Target, the sulfur carrier protein ThiS from bacteria: MPTTIVLNGESRAMTDGQTVAELLRELGLDPRQVAVERNREIVPRAQHGETVLADGDQLEVVTFVGGG
Starting binder, an 82-residue minibinder: NARRAYQRQLRRSIRIIAYVIVLEDGEAQGFLDAVLEFLRENRGSDDMTVEDAVNFARERGFTGLAAELRRRMDSVDFSAAQ

Predicted complex (target, then binder):
């Protein structure tokens, strides 16, 4: 069964067992420059590598421009 | 349209940053509730601003946290929107 999430309002097919950290890497996003909410709960950066995405997950990602 | 897309991104950012602030400050009880109430009252607005949210929170006694919200919102990357 394919895993499909909703990322910032748009459906996206995922590799089964993919984590938040792996998704951010695919998107080219620096984990130090994002905030991630999964199913209305913040996923702290320390938990990105252990948070496995499931079919139907609702993700919201905010990116920051910052200092160096 | 671009205005609506910006507003959706703005609302997402305000909500998520308020969540982050509360997680980082264990004494921020009530601040997130105030921000969520503001966003609920302004659902569908085409002209909401960060300052509106900041003022709403300040009026409810969250002056320091409202300033932190404003400061963090200055760093949100809106350039990725269409």
């Amino acid at each position: 069964m394919p895993t499909t999430i909703v990322l910032n309002g748009e459906s996206r097919a995922m590799t089964d067992g993919q984590t938040v950290a792996e998704l951010l890497r695919e998107l080219g996003l620096d984990p130090r420059q994002v905030a991630v909410e999964r199913n209305r709960e913040i996923v702290p950066r320390a938990q990105h590598g252990e948070t496995v995405l499931a079919d139907g997950d609702q993700l919201e990602v905010v990116t920051f421009v910052g200092g160096g | 349209n671009a205005r609506r897309a910006y507003q959706r991104q703005l609302r997402r950012s305000i909500r998520i940053i308020a969540y982050v602030i509360v997680l980082e400050d264990g004494e921020a009880q009530g601040f997130l509730d105030a921000v969520l109430e503001f966003l609920r009252e302004n659902r569908g607005s085409d002209d909401m601003t960060v300052e509106d949210a900041v003022n709403f929170a300040r009026e409810r006694g969250f002056t320091g946290l409202a300033a932190e919200l404003r400061r963090r919102m200055d760093s949100v990357d809106f350039s990725a929107a269409q």

ThiS is a small protein that carries sulfur for the synthesis of thiamin. The binder covered a patch made of strand residues Ala35, Glu37 and Glu60 to Thr63, with loop residues Asn8, Gly9, Arg40, Ile42, Pro44, Phe64 and Val65 around them. The patch was mostly greasy, but two acidic side chains, Glu37 and Glu60, sat within it.

The binder met this patch mainly with its first helix. Arg12 hydrogen-bonded to Asn8 and formed a salt bridge with Glu60, while Arg15 did the same with Glu37, though close to the like charge of Arg40. Ile16 lay against Glu37, Glu60 and Val62, Ser13 against Val62, and Ile17 against Phe64. Tyr19, Val20 and Leu23 all touched Ile42. At the far end of the chain, the backbones of Ser75 and Asp77 hydrogen-bonded to the backbones of Val65 and Thr63, and Val76 between them nestled against Val62 and Phe64.

Both the complexes and the verdicts on binding below were computed from models; none was measured. Each variant was built on the running best, which at first was the starting binder.

## Variant 1: V20W

The change V20W was flagged as probably looser than the running best, which stayed as it was. Val20, on the first helix, had rested against the target's Ile42. No reliable placement was modelled for Trp20, so its contacts are unknown. Tryptophan is far bulkier than valine, and may simply have been too large for the space.

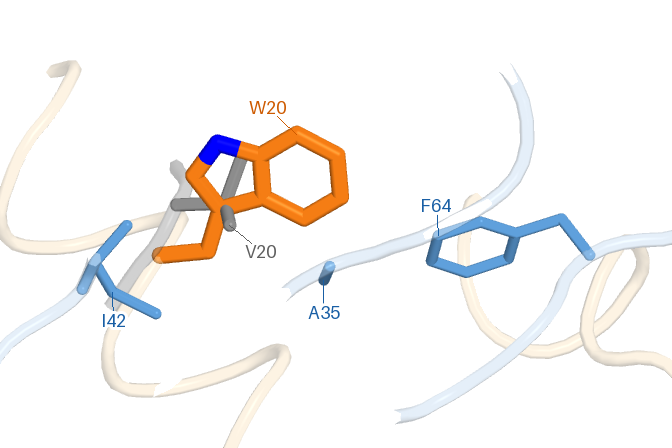
Close-up of V20W, with the old side chain in gray, the new one in orange and the target's Ala35, Ile42 and Phe64 in blue. In every panel, a dashed line is a polar contact in that particular model; the text follows the consensus of the predictions, so the two can differ.

## Variant 2: I16V/V20T/R72H

Under I16V/V20T/R72H, the interface with the target was predicted to become weaker, and the running best was kept. Ile16 had touched Glu37, Glu60 and Val62, Val20 had touched Ile42, and Arg72, on the last helix, had only grazed Phe64. The model gave no dependable position for the three replacements. Threonine is more polar than valine, which may have suited greasy Ile42 less well, but the three changes cannot be separated.

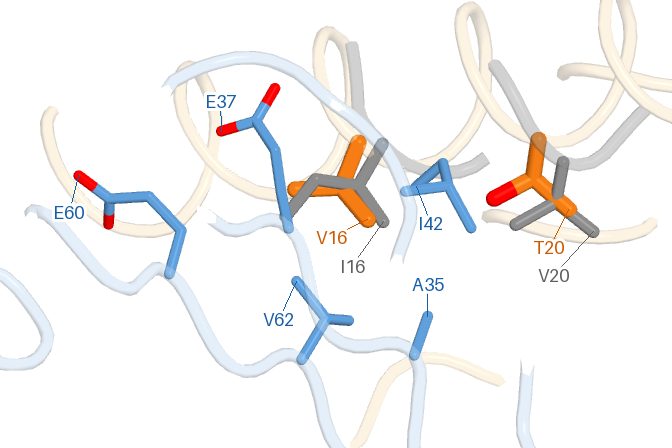
Close-up of I16V and V20T, with the target's Ala35, Glu37, Ile42, Glu60 and Val62.

## Variant 3: V76Y

The interaction made by the V76Y variant was predicted to lose a great deal of strength against the running best, so the change was dropped. Val76 sat in the loop after the last helix, against the target's Val62 and Phe64. Where Tyr76 would go could not be modelled with confidence. A likely reason is size: a large ring replaced a small side chain between two residues held by backbone hydrogen bonds.

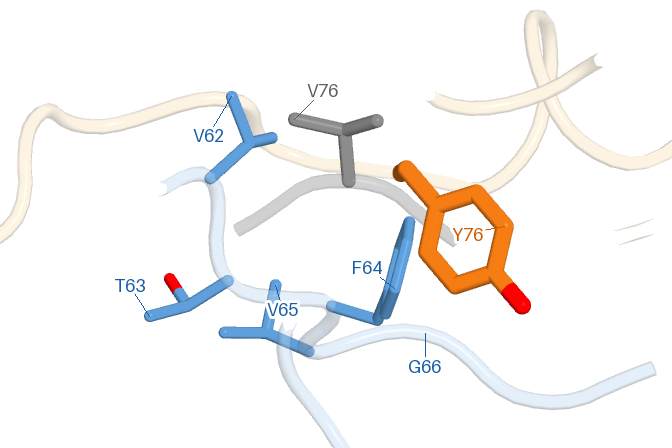
Close-up of V76Y, with the target's Val62, Thr63, Phe64, Val65 and Gly66.

## Variant 4: Y19R

Per the modelling run, Y19R appeared to boost binding greatly, and it became the new running best. Tyr19, on the first helix, had touched only Ile42. Arg19 kept that contact, formed a salt bridge with the target's Glu37, and used its side chain to hydrogen-bond to the backbone of Arg40. The binder's Arg15 also no longer lay close to the like charge of Arg40. As this was a single change, the predicted gain belongs to it, and the new positive charge beside an acidic residue is the probable reason.

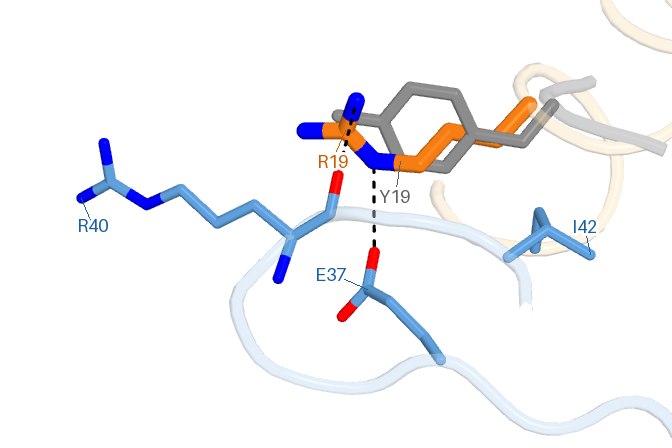
Close-up of Y19R, with the target's Glu37, Arg40 and Ile42.

## Variant 5: R15K/R19E/L23I

With R15K/R19E/L23I included, the binder was predicted to track the running best closely, and the changes were not carried forward. Lys15 kept the salt bridge to Glu37, and Ile23 kept Leu23's contact with Ile42. Glu19 still touched Glu37 and Ile42, but it lost Arg19's salt bridge and hydrogen bond and put two negative charges near each other. That should have cost something, and the contacts do not explain why the set came out level.

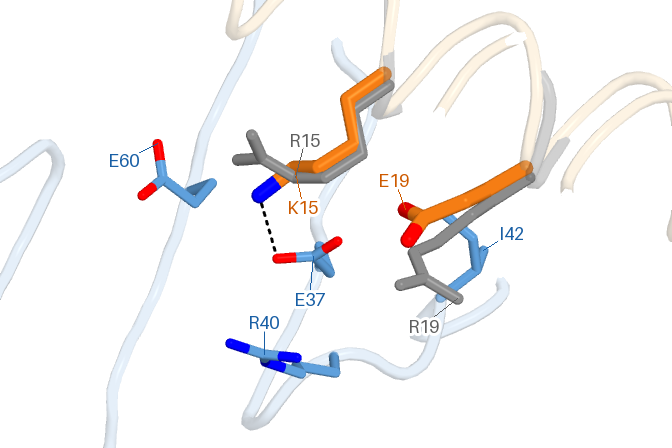
Close-up of R19E and R15K, with the target's Glu37, Arg40, Ile42 and Glu60.

## Variant 6: I16N/V20E/L23G

The set I16N/V20E/L23G was flagged as probably much looser than the running best, which stood. All three positions were greasy contacts of the first helix: Ile16 against Glu37, Glu60 and Val62, and both Val20 and Leu23 against Ile42. The variant had no trustworthy modelled pose. It swapped two greasy side chains for polar or charged ones and stripped the third away, which probably removed much of the helix's greasy face, though no one change can be blamed.

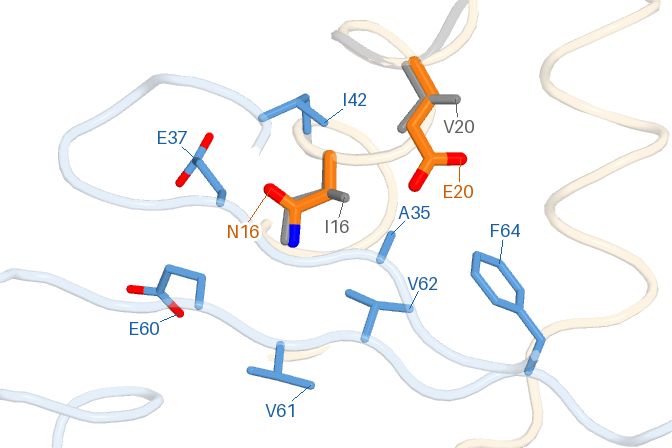
Close-up of I16N and V20E, laid onto the earlier design's pose, with target residues including Glu37, Ile42, Glu60 and Val62.

## Variant 7: L23Y

Under L23Y, the interface with the target was predicted to become neither stronger nor weaker, and the running best kept Leu23. This residue sat further along the first helix, against Ile42. Tyr23 touched Pro44 instead. One greasy contact was exchanged for another, which may be why the prediction hardly moved.

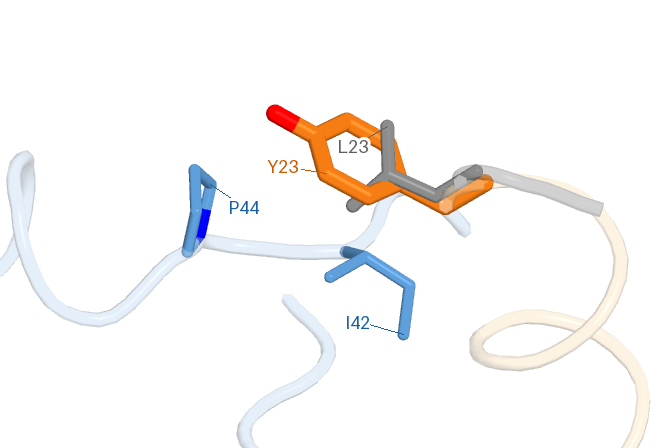
Close-up of L23Y, with the target's Ile42 and Pro44.

## Variant 8: R15A/L23A/S75N

The interaction made by the R15A/L23A/S75N variant was predicted to lose much of its strength against the running best, and it was set aside. Ala15 had no charge with which to keep Arg15's salt bridge to Glu37, and Ala23 no longer reached Ile42. At position 75, on the last helix, the hydrogen bond to Val65 ran between backbones, and it survived the change to asparagine. The two lost contacts on the first helix are the likelier cause, but they were lost together.

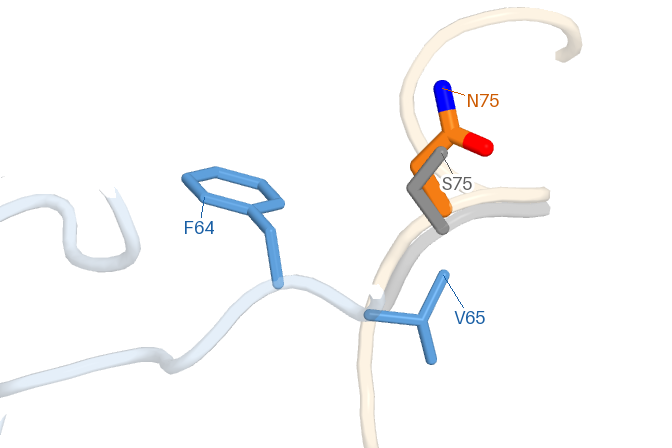
Close-up of S75N, with the target's Phe64 and Val65.

## Variant 9: R12Q

Per the modelling run, R12Q appeared to be neutral for binding, and Arg12 was retained. Arg12, near the start of the first helix, had hydrogen-bonded to Asn8 and its backbone and paired with Glu60. Gln12 lost the salt bridge, but hydrogen-bonded to both Asn8 and Glu60 and still lay against Val62. Being polar, glutamine could apparently replace enough of what the charge had provided.

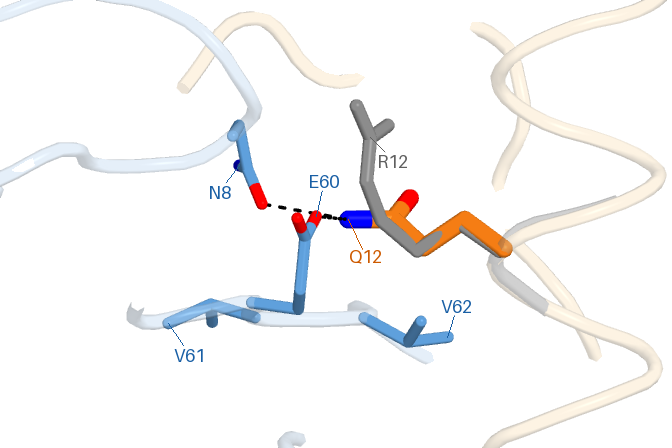
Close-up of R12Q, with the target's Asn8, Glu60, Val61 and Val62.

## Variant 10: I16D/R19K/L23M

With I16D/R19K/L23M included, the binder was predicted to underperform the running best by a wide margin, so nothing was carried forward. Ile16 had touched Glu37, Glu60 and Val62, Arg19 had bridged to Glu37, and Leu23 had touched Ile42. No new contacts could be read, because the pose was uncertain. Asp16 is the most suspect, since it would bring a negative charge to a spot beside two target glutamates, but the set does not isolate it.

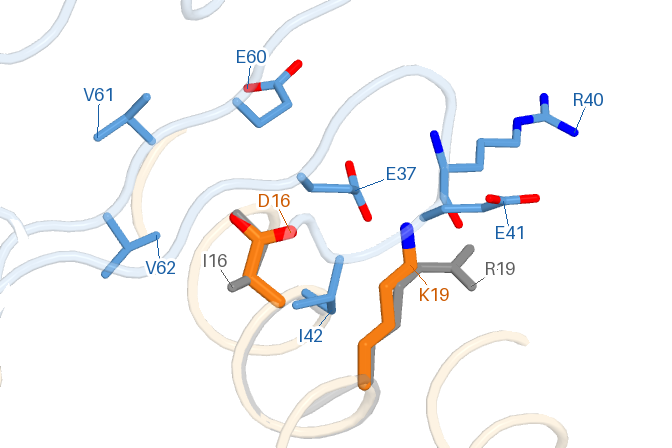
Close-up of I16D and R19K, laid onto the earlier design's pose, with target residues including Glu37, Arg40, Ile42 and Glu60.

## Variant 11: I16V/L23Y/A80G

The set I16V/L23Y/A80G was flagged as probably tighter than the running best, and all three changes were carried forward. Val16 still touched Glu37 and Val62 but gave up Glu60. Tyr23 now reached both Ile42 and Pro44. Position 80, in the tail, had no steady contact before or after. Nearby, Arg15 moved its salt bridge from Glu37 to Glu60, and Arg12 drew away from Val62. The wider reach of Tyr23 may have helped, but L23Y alone had been predicted neutral, so the credit stays shared.

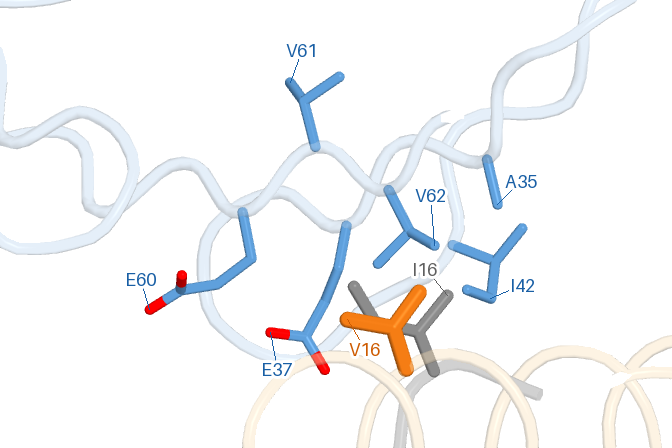
Close-up of I16V, with target residues including Glu37, Ile42, Glu60 and Val62.

## Variant 12: R15I/R19G/D77H

Under R15I/R19G/D77H, the interface with the target was predicted to become far weaker, and the running best was unchanged. Arg15 had bridged to Glu60 and Arg19 to Glu37, while Asp77, in the loop after the last helix, had touched Thr63, Phe64 and Val65. The replacements had no settled modelled position. Two positive charges facing acidic residues were removed at once, a plausible reason for the drop, although D77H may have contributed.

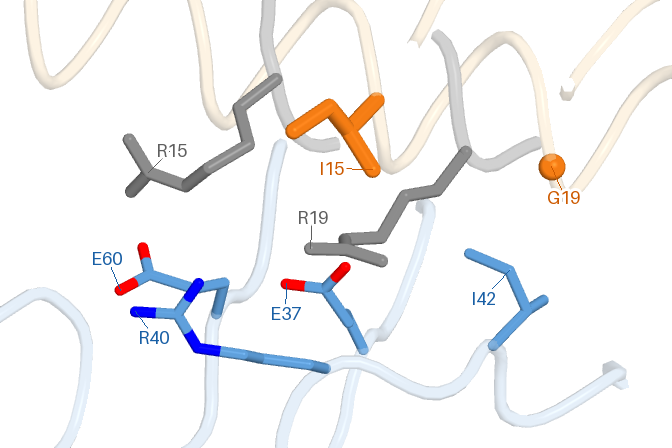
Close-up of R19G and R15I, with the target's Glu37, Arg40, Ile42 and Glu60.

## Variant 13: Q9E/Y23E/S75E

The interaction made by the Q9E/Y23E/S75E variant was predicted to lose strength against the running best, and it was not kept. Position 9 had no steady contact with either residue, and position 75 kept its backbone hydrogen bond to Val65. The visible loss was at position 23, where Glu23 held neither Ile42 nor Pro44. A charged side chain probably suits that greasy pair poorly, though the other two glutamates could also have mattered.

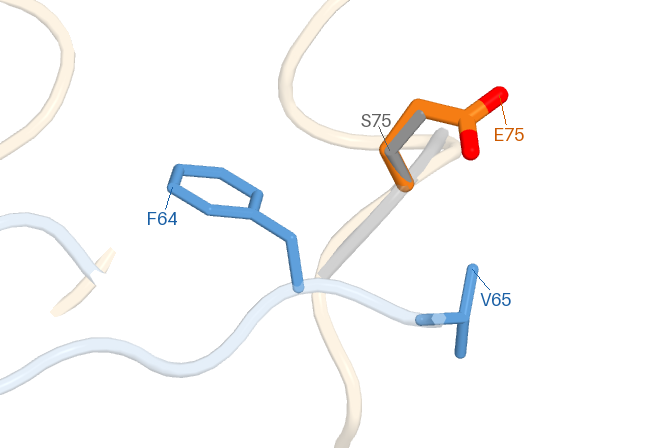
Close-up of S75E, with the target's Phe64 and Val65.

## Variant 14: S13E/V20A/S75A

Per the modelling run, S13E/V20A/S75A appeared to compromise binding severely, and the running best stood. Yet Glu13 still touched Val62, Ala20 still touched Ile42, and position 75 kept its backbone bond to Val65. Val16 even gained contact with Glu60. The listed contacts do not explain so large a predicted loss.

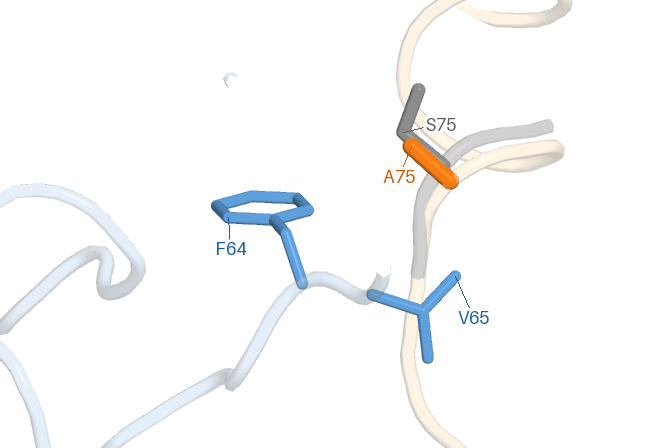
Close-up of S75A, with the target's Phe64 and Val65.

## Variant 15: R12L

With R12L included, the binder was predicted to underperform the running best, which kept Arg12. Leu12 still touched Asn8, but the hydrogen bonds there and the salt bridge to Glu60 were gone. Arg15 gained a salt bridge to Glu37, evidently without making up the difference. Leucine can neither hydrogen-bond through its side chain nor carry charge, the probable reason for the loss.

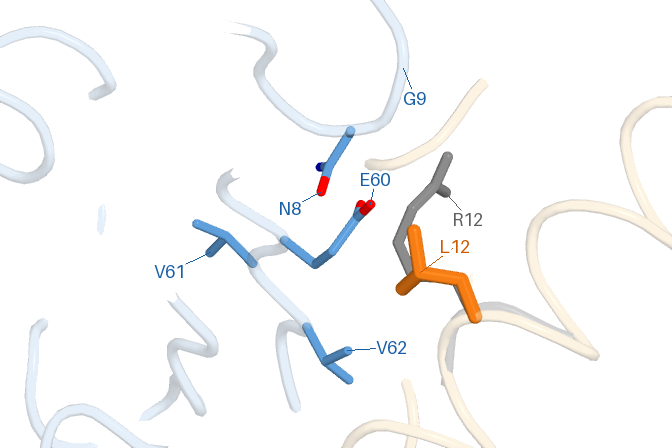
Close-up of R12L, with target residues including Asn8, Glu60 and Val62.

## Variant 16: S13A/S75R/Q82M

The set S13A/S75R/Q82M was flagged as probably tighter than the running best, and all three changes were carried forward. Ala13 kept Ser13's contact with Val62, and Arg75 kept the backbone bond to Val65. At the end of the chain, Met82 grazed Leu27 where Gln82 had grazed Asn8. Arg12 also settled against Val62 again. Alanine may suit greasy Val62 better than serine, but these small shifts do not show which change mattered.

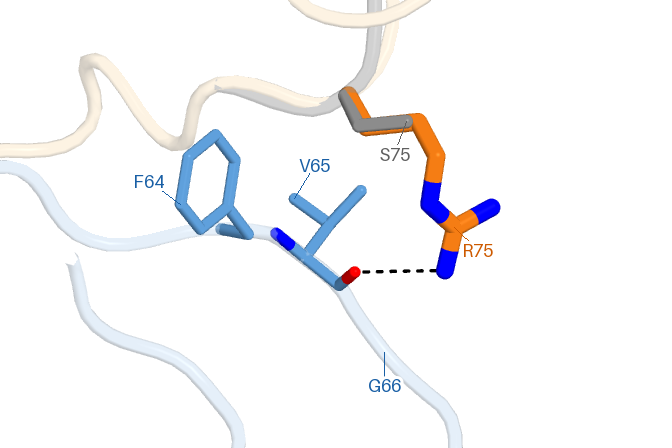
Close-up of S75R, with the target's Phe64, Val65 and Gly66.

## Variant 17: R19Q/Y23I/M82K

Under R19Q/Y23I/M82K, the interface with the target was predicted to become much weaker, and the changes were discarded. Gln19 hydrogen-bonded to Glu37 and touched Ile42, but lost the salt bridge and the bond to Arg40's backbone. Ile23 kept Ile42 and lost Pro44, and Lys82 merely grazed Asn8. Arg15 gained a salt bridge to Glu37 but again lay near Arg40. Losing the charge at position 19 is a reasonable suspect, though not an isolated one.

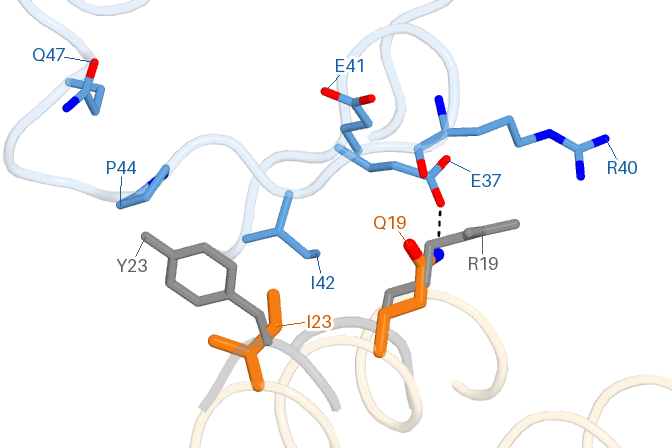
Close-up of R19Q and Y23I, with target residues including Glu37, Arg40, Ile42 and Pro44.

## Variant 18: V16I/Y23L/L36E

The interaction made by the V16I/Y23L/L36E variant was predicted to lose a large part of its strength against the running best, which remained in place. Ile16 regained contact with Glu60, and Arg15 gained a salt bridge to Glu37. Against that, Leu23 lost Pro44, Arg19 no longer lay against Glu37, and Glu36, on the second helix, only grazed Arg40. These mixed shifts do not account for the size of the predicted drop.

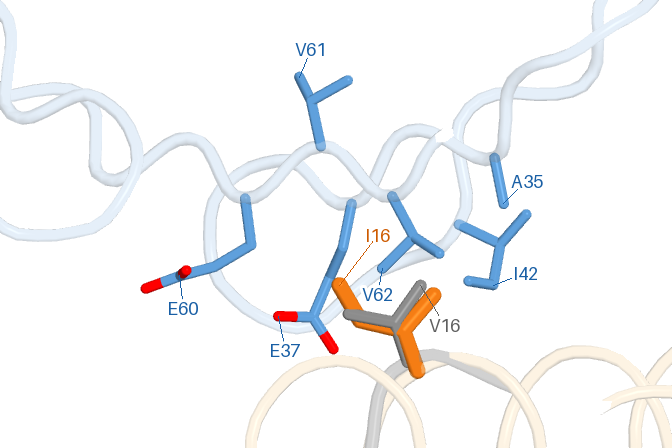
Close-up of V16I, with target residues including Glu37, Ile42, Glu60 and Val62.

## Variant 19: R15H/R19Y/D77M

Per the modelling run, R15H/R19Y/D77M appeared to compromise binding severely, and the running best was left unchanged. Arg15 had bridged to Glu60, Arg19 had bridged to Glu37, and Asp77 had touched Thr63, Phe64 and Val65. No firm pose was available for the new residues. Tyr19 carries no charge to pair with Glu37, a likely part of the loss, but three positions changed together.

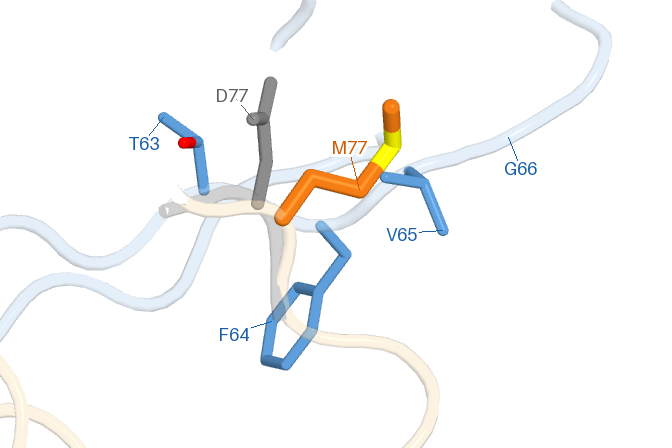
Close-up of D77M, laid onto the earlier design's pose, with the target's Thr63, Phe64, Val65 and Gly66.

## The final design and what the target wants

The overall best was the binder from variant 16. It differed from the start by S13A, I16V, Y19R, L23Y, S75R, A80G and Q82M, and was predicted to bind far more strongly.

Final binder: NARRAYQRQLRRAIRVIARVIVYEDGEAQGFLDAVLEFLRENRGSDDMTVEDAVNFARERGFTGLAAELRRRMDRVDFSGAM

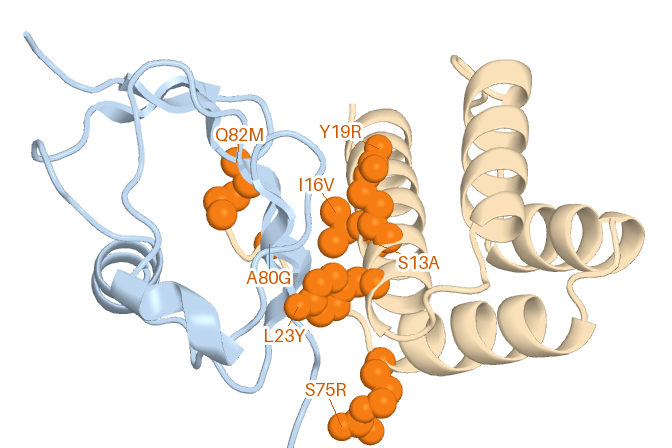
The whole final complex, with the target in pale blue, the binder in pale orange and the side chains that differ from the start as orange spheres.

The predictions favor a first helix that pairs positive charge with the target's acidic residues and greasy side chains with the rest. Position 19 gave the clearest lesson: arginine, tested alone, was far better than tyrosine. Glutamate there came out level in one set, however, so the position may be more forgiving than its contacts suggest. Position 12 wants a side chain that can hydrogen-bond to Asn8 and Glu60; arginine and glutamine both served, and leucine did not. Position 15 seems to want a positive charge near Glu37 and Glu60. Lysine was tolerated in a set, while sets with alanine, isoleucine or histidine fared far worse.

Position 20 is best left as valine, since tryptophan alone was worse and every set that altered it lost ground. Position 16 seems to want a greasy side chain such as valine or isoleucine; sets with asparagine or aspartate there did badly. Position 23 suits a side chain that reaches Ile42 or Pro44, and tyrosine can reach both. Sets that put glycine, alanine or glutamate there were weaker.

At the far end, Val76 should stay small, and Asp77 is safest kept, though it was changed only within losing sets. Position 75 holds Val65 through its backbone, so its side chain can vary without breaking that bond. What to avoid, on these predictions, is bulk at positions 20 and 76, negative charge on the greasy face of the first helix, and the loss of its arginines' charges all at once.